The target is a SpoIIAA-like protein from Thermosporothrix: MYSFNEEQWPIVSIHNDGETTLADMEEHIAFWERCLARQEPFGVLLTQNGEAQQSSKEVRALSNQWRLANKPRIAQYCAGMAMVTTSSKMLALYKPIAAMIARKSMGCPGQIFTSKEQARSWLMQHIERLTFLYTTRD

The starting binder is a nanobody, numbered sequentially like the target: EVQLVESGGGLVQPGGSLRLSCTASGMTISGRNVGWYRQAPGNQRELAATITSGGSLYYADSVKGRFTISRDKNTVYLQMNSLKPEDTAVYYCHLEITGLFGLDLDYWGQGTQVTVSS

In silico complex, binder last:
Amino acid sequence: MYSFNEEQWPIVSIHNDGETTLADMEEHIAFWERCLARQEPFGVLLTQNGEAQQSSKEVRALSNQWRLANKPRIAQYCAGMAMVTTSSKMLALYKPIAAMIARKSMGCPGQIFTSKEQARSWLMQHIERLTFLYTTRD
Amino acid sequence: EVQLVESGGGLVQPGGSLRLSCTASGMTISGRNVGWYRQAPGNQRELAATITSGGSLYYADSVKGRFTISRDKNTVYLQMNSLKPEDTAVYYCHLEITGLFGLDLDYWGQGTQVTVSS
Repeated sequence: MYSFNEEQWPIVSIHNDGETTLADMEEHIAFWERCLARQEPFGVLLTQNGEAQQSSKEVRALSNQWRLANKPRIAQYCAGMAMVTTSSKMLALYKPIAAMIARKSMGCPGQIFTSKEQARSWLMQHIERLTFLYTTRD
Repeated sequence: EVQLVESGGGLVQPGGSLRLSCTASGMTISGRNVGWYRQAPGNQRELAATITSGGSLYYADSVKGRFTISRDKNTVYLQMNSLKPEDTAVYYCHLEITGLFGLDLDYWGQGTQVTVSS
């Protein structure tokens, strides 16, 4: 199940709490579509309870199909994804590859933090950089 | 970029053995969910063997006792013993990333053919 918060735009929050059903993934996609539809830079703060569980084949197929089809839109508007966790297992396993995976899978910067404050600061820096690129020539 | 390259397939007689290897580039395999799937002509792709991030091993009933999955830093292996004609399939290396940025990502190799026939 996902919880979403866009009240502090341009930083939006996604929280994963438990198993992901097909309906949960559809809501997750709808949230991303709403953010991308604003057509302005934003950053995503991600948190979750406990260790992630592998989703069903059906849920993974839906997520993967949407993500691959929308990677150019994500790259255009998502300034970064910041995941916050205190799990030593998640940090050891994923911190070394987080930036590469975010770029390859979503087309945007990504990083893992142990503090929401650090994550939000990082997101604002990337939002400001992407905003600058849109207001100036590449 | 993540690439998975399988090797070690080939033609073997019933009762024979093969060892498949899958090498990852762009990331290490240790500590990740990795495995081998197989697909015979006309069938759906099915799990043969997997190692979880915690090191637990799982085997399909059809290969249990005959196949052994293992891994090192950059390579996952499938030792296949007592091979039967019904083991004939394309074998795919699979690597999974679970829960990073809320994503469940699947990486697949191109596959290696295993043929068991007289």

The nanobody engages mainly through its CDR3 loop. The target site has a largely hydrophobic region, including Met81, Met83, Tyr94, Ile101 and Met106, and a polar region including Gln54, Ser55 and Arg60.

All structures and binding effects here are computed, not measured. Each variant carries replacements in the template, the best binder so far.

## Variant 1

Does the binder with leucine in place of Met27 and threonine in place of Leu103 bind more poorly than the template?

Prediction: Yes, far more poorly. Position 27, in CDR1, loses target Ile97, while position 103 leaves target Met106 for Arg67 and Ser105. Lost hydrophobic packing at either position could be responsible.

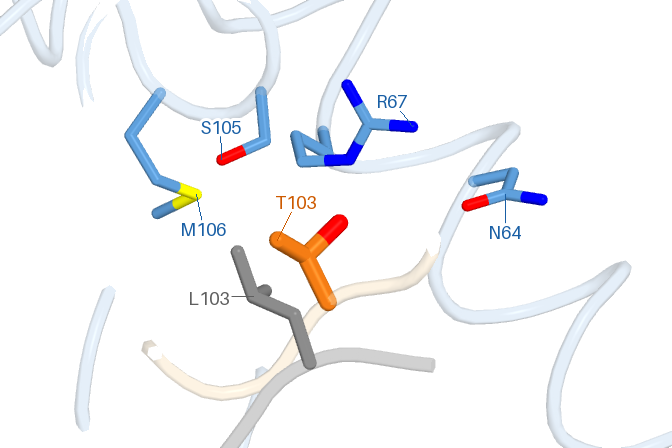
Threonine (orange) in place of Leu103 (gray), with target Arg67, Ser105 and Met106 (blue). Each close-up shows one of several predicted models, with close polar atoms joined by dashes; the text follows the consensus of the predictions, so the two can differ.

## Variant 2

Is the binder worse with glycine in place of Thr98?

Prediction: Yes, it binds worse. The backbone hydrogen bond to target Tyr94 survives, but contact with target Ala52 disappears. Glycine may also loosen the loop.

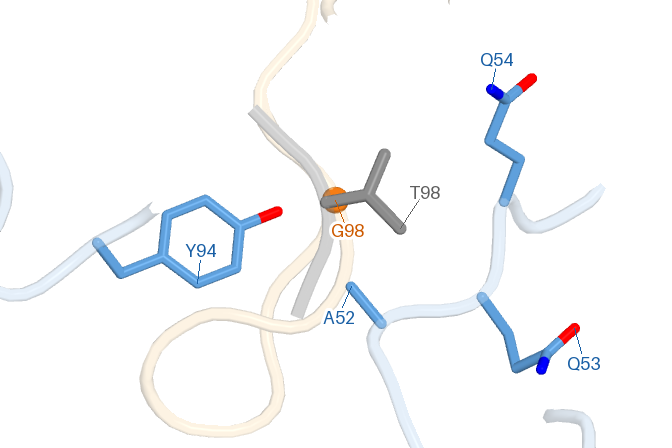
Glycine in place of Thr98, with target Ala52 and Tyr94.

## Variant 3

Proline in place of Asp104 would impair recognition. True?

Prediction: Not true; recognition improves, and this becomes the template. Aspartate's hydrogen bonds to target Ser55 give way to packing against target Met25 and Ser63 and a backbone hydrogen bond to target Asn64. Contact with target Arg60 remains. Proline's ring plausibly fills this spot while stiffening the loop.

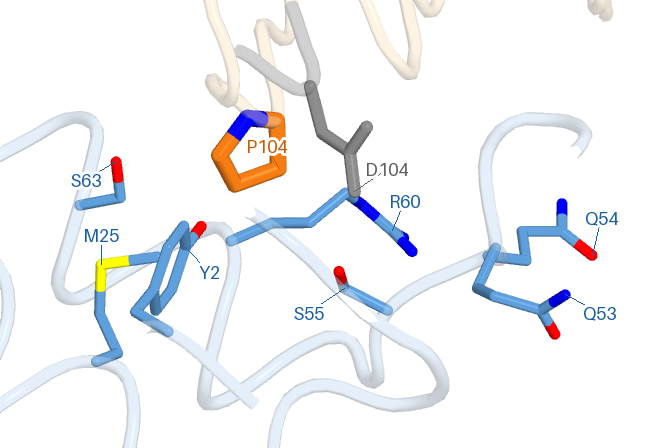
Proline in place of Asp104, with target Met25, Ser55, Arg60 and Ser63.

## Variant 4

Would leucine in place of Thr98 and lysine in place of Gly102 be preferred?

Prediction: No, the template binds far better. Its backbone at these positions hydrogen-bonds to target Tyr94 and Tyr2. The variant cannot be placed reliably on the target, so contacts offer no explanation.

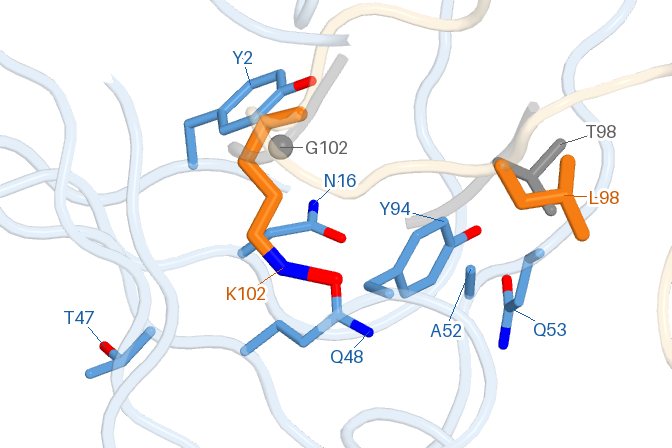
Leucine in place of Thr98 and lysine in place of Gly102, with target Tyr2 and Tyr94.

## Variant 5

What happens with phenylalanine in place of Met27, valine in place of Leu100 and glutamate in place of Tyr107?

Prediction: Binding decreases sharply. Phe27 loses target Met100 and Ile101, and the shorter Val100 loses target Ala98 and Ile112. Glu107 trades target Ile101 and Ser105 for a salt bridge with target Lys104, apparently too little to offset the lost packing.

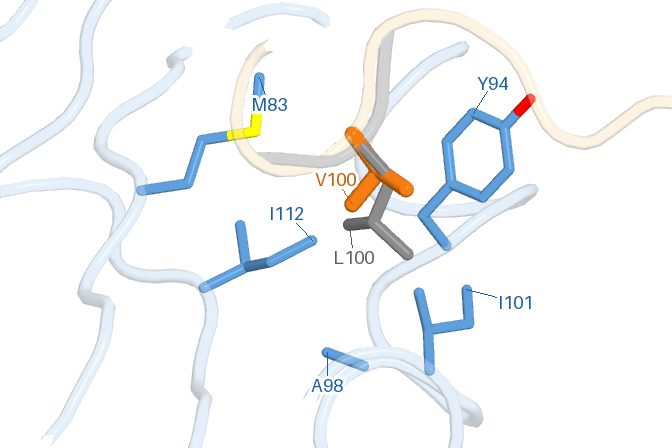
Valine in place of Leu100, with target Tyr94, Ala98, Ile101 and Ile112.

## Variant 6

Where does the binder stand with tyrosine in place of Gly102 and leucine in place of Pro104?

Prediction: About level with the template, which is kept. Where glycine only hydrogen-bonds to target Tyr2, tyrosine also reaches target Ile14, Asn16, Leu46 and others. Leu104 exchanges target Met25 and Ser63 for Gln53 and Ser55. More contacts need not mean better predicted binding.

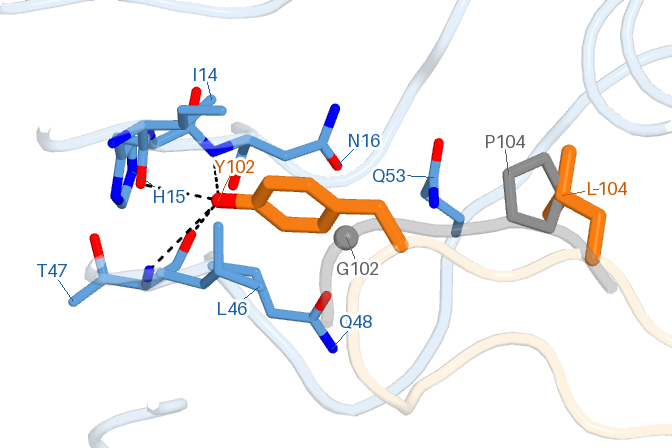
Tyrosine in place of Gly102 and leucine in place of Pro104, with target Asn16, Leu46 and Gln53.

## Variant 7

Is it true that glutamine in place of Glu96 and serine in place of Gly102 weaken binding?

Prediction: No, this variant binds more strongly and becomes the template. Gln96 still lies against target Arg60 but loses the salt bridge to it and a hydrogen bond to target Gln54. Ser102 keeps the backbone bond to target Tyr2. The gain may be indirect: the binder's Gly99 and Asp106 acquire hydrogen bonds to target Gln48 and Asn64, respectively.

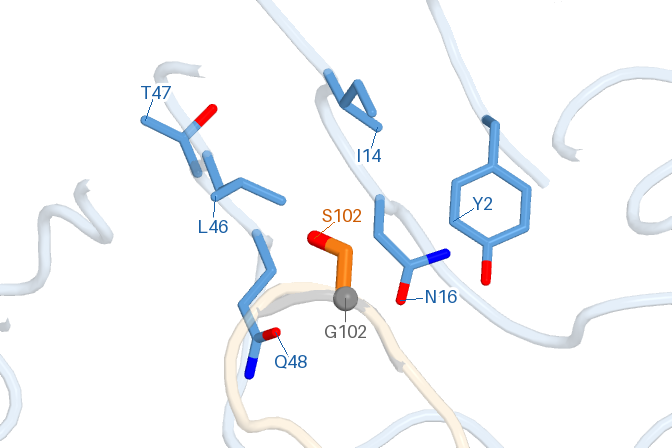
Serine in place of Gly102, with target Tyr2, Thr47 and Gln48.

## Variant 8

Is binding worse with phenylalanine in place of Arg32, glycine in place of Ser102 and aspartate in place of Pro104?

Prediction: Yes, it is worse. In CDR1, Phe32 swaps a hydrogen bond to target Leu93 for packing against target Leu93, Tyr94 and Ile97. Gly102 only grazes target Tyr2 and Leu46. Asp104 regains target Ser55 but forfeits Met25, Ser63 and Asn64, probably undoing proline's benefit.

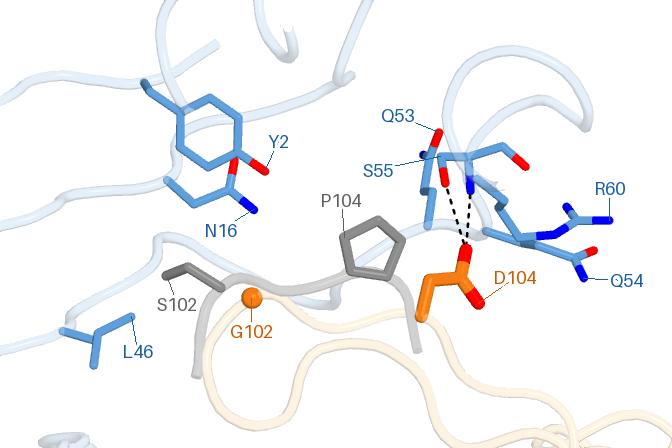
Aspartate in place of Pro104 and glycine in place of Ser102, with target Tyr2, Ser55 and Arg60.

## Variant 9

Phenylalanine in place of Arg32, leucine in place of Phe101 and glycine in place of Ser102 would impair recognition. True?

Prediction: True, and severely. Phe32 packs as in variant 8, and Gly102 hydrogen-bonds to target Tyr2 and His28. Leu101 gains target Met106 but loses Leu46, Met83, Ala98 and Gly110, suggesting that it underfills the pocket the aromatic ring occupies.

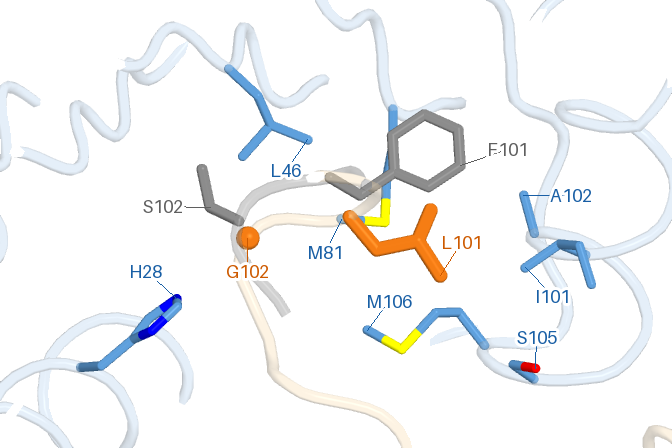
Leucine in place of Phe101 and glycine in place of Ser102, with target Met81, Ala102 and Met106.

## Variant 10

Would asparagine in place of Gly99 and methionine in place of Leu103 engage the target better?

Prediction: No, the template binds far better. There, Gly99 hydrogen-bonds to target Gln48 and Leu103 rests against target Met106. No dependable arrangement emerges for the variant, leaving the cause open.

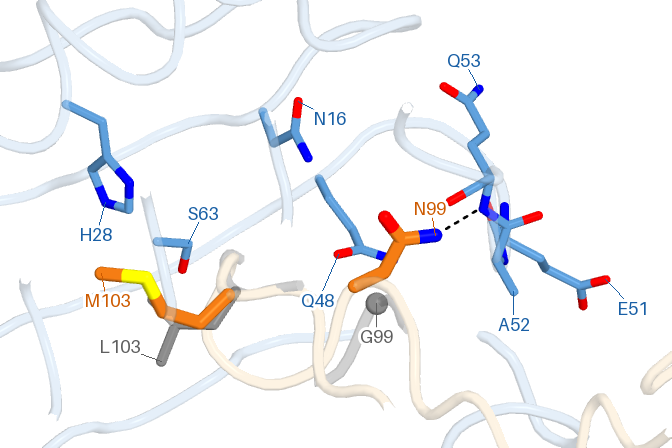
Asparagine in place of Gly99 and methionine in place of Leu103, with target His28, Gln48 and Ala52.

## Variant 11

What happens with glycine in place of Ser102 alone?

Prediction: Binding stays about the same, and the template keeps serine. Either residue hydrogen-bonds to target Tyr2 through its backbone. This points to Gln96 as the likelier source of variant 7's gain.

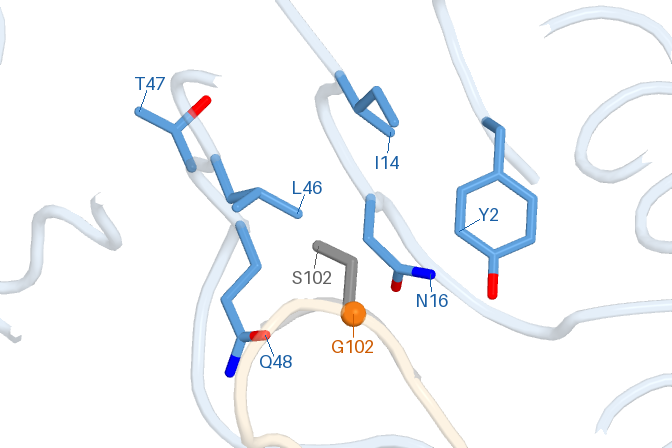
Glycine in place of Ser102, with target Tyr2 and Thr47.

## Variant 12

Where do phenylalanine in place of Arg32, asparagine in place of Tyr58 and tyrosine in place of Phe101 leave the binder?

Prediction: Ahead of the template, so all three carry forward. Tyr101 keeps the ring's packing, and its hydroxyl adds hydrogen bonds to the backbone of target Ala98 and Gln111. Phe32 again trades arginine's hydrogen bond for packing against target Leu93, Tyr94 and Ile97. Position 58, in CDR2, has no lasting contact before or after. No single replacement can be credited.

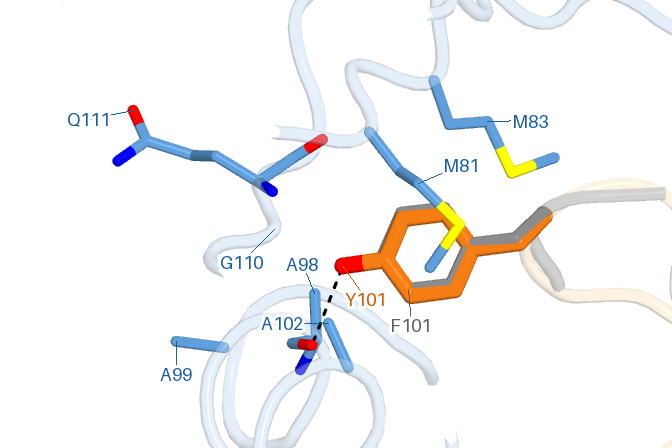
Tyrosine in place of Phe101, with target Met81, Met83, Ala98 and Gln111.

## Variant 13

Does asparagine in place of Thr98 make binding poorer?

Prediction: No, binding is comparable, and the template stays. A hydrogen bond to target Arg60 replaces contacts with target Ala52 and Gln53, perhaps an even exchange.

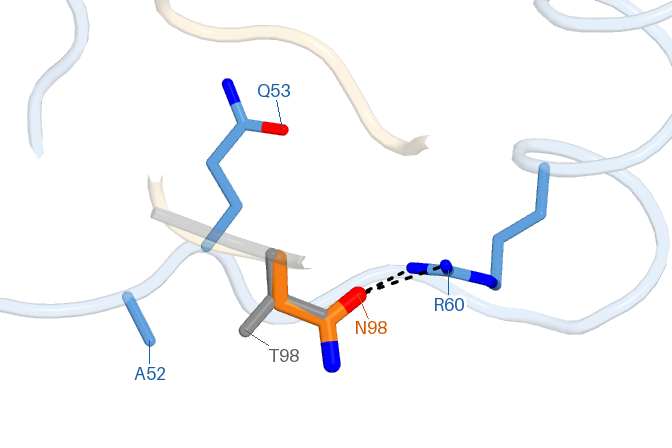
Asparagine in place of Thr98, with target Ala52, Gln53 and Arg60.

## Variant 14

Is the binder worse with asparagine in place of Gly99, phenylalanine in place of Leu100 and asparagine in place of Asp106?

Prediction: Yes, it binds worse. Asn99 hydrogen-bonds to target Asn16 and Gln48 instead of Tyr94, and Phe100 exchanges target Ile101 for Met83. Neutral Asn106 loses the salt bridge with target Arg60 and the hydrogen bonds to target Asn64, a plausible part of the decline.

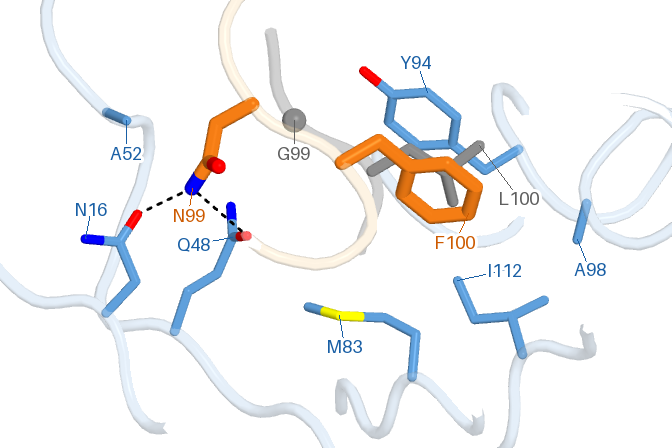
Asparagine in place of Gly99 and phenylalanine in place of Leu100, with target Gln48, Met83 and Tyr94.

## Variant 15

Phenylalanine in place of Tyr101, isoleucine in place of Leu103 and aspartate in place of Pro104 would impair recognition. True?

Prediction: True, by a large margin. Phe101 lacks the hydroxyl that bonds to target Ala98 and Gln111, and Asp104 again abandons target Met25, Ser63 and Asn64. Both losses may contribute. Ile103 keeps target Met106 and adds Arg67.

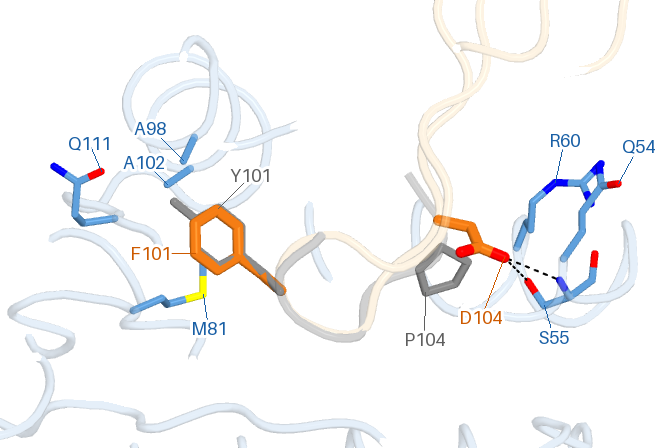
Phenylalanine in place of Tyr101 and aspartate in place of Pro104, with target Ser55, Ala98 and Gln111.

## Variant 16

Would glycine in place of Ser102 and isoleucine in place of Leu103 be preferred?

Prediction: No, the template binds better. Glycine loses the hydrogen bond that serine now makes to the backbone of target Thr47. Ile103 still touches target Met106, though its branching near the backbone may suit the loop less well. Either could matter.

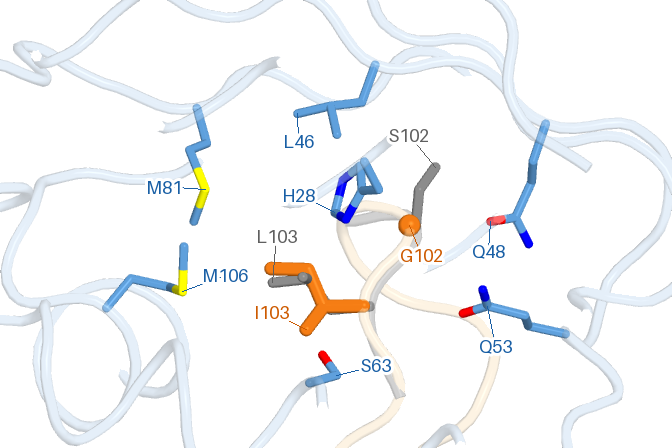
Glycine in place of Ser102 and isoleucine in place of Leu103, with target Leu46 and Met106.

## What the target wants

The best design is variant 12, predicted to bind far better than the start, with a confidently modelled interface: EVQLVESGGGLVQPGGSLRLSCTASGMTISGFNVGWYRQAPGNQRELAATITSGGSLNYADSVKGRFTISRDKNTVYLQMNSLKPEDTAVYYCHLQITGLYSLPLDYWGQGTQVTVSS

It carries Phe32, Asn58, Gln96, Tyr101, Ser102 and Pro104.

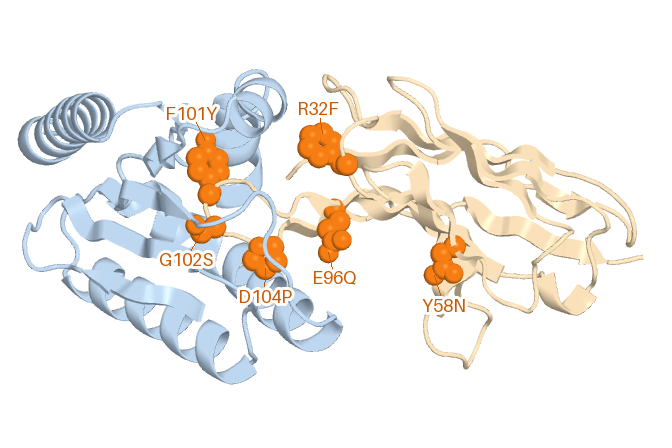
The final complex, with the target pale blue, the binder pale orange and side chains changed from the start as orange spheres.

The predictions favor a hydrophobic CDR3 core: Leu100 against target Tyr94 and Ile101, an aromatic ring at 101 beside target Met81 and Met83, and Leu103 against target Met106. Tyr101 and Phe32 are favored as part of a combination with Asn58.

Near target Arg60, they favor proline at 104, the clearest single gain, probably with neutral glutamine at 96 and charged aspartate at 106. Binder position 98 accepts threonine or asparagine, and small serine suits 102.

They argue against glycine at 98 and aspartate at 104. On evidence from combined replacements only, they also discourage shrinking the binder's side chains at 100 or 101 and replacing its Met27, Gly99 or Leu103.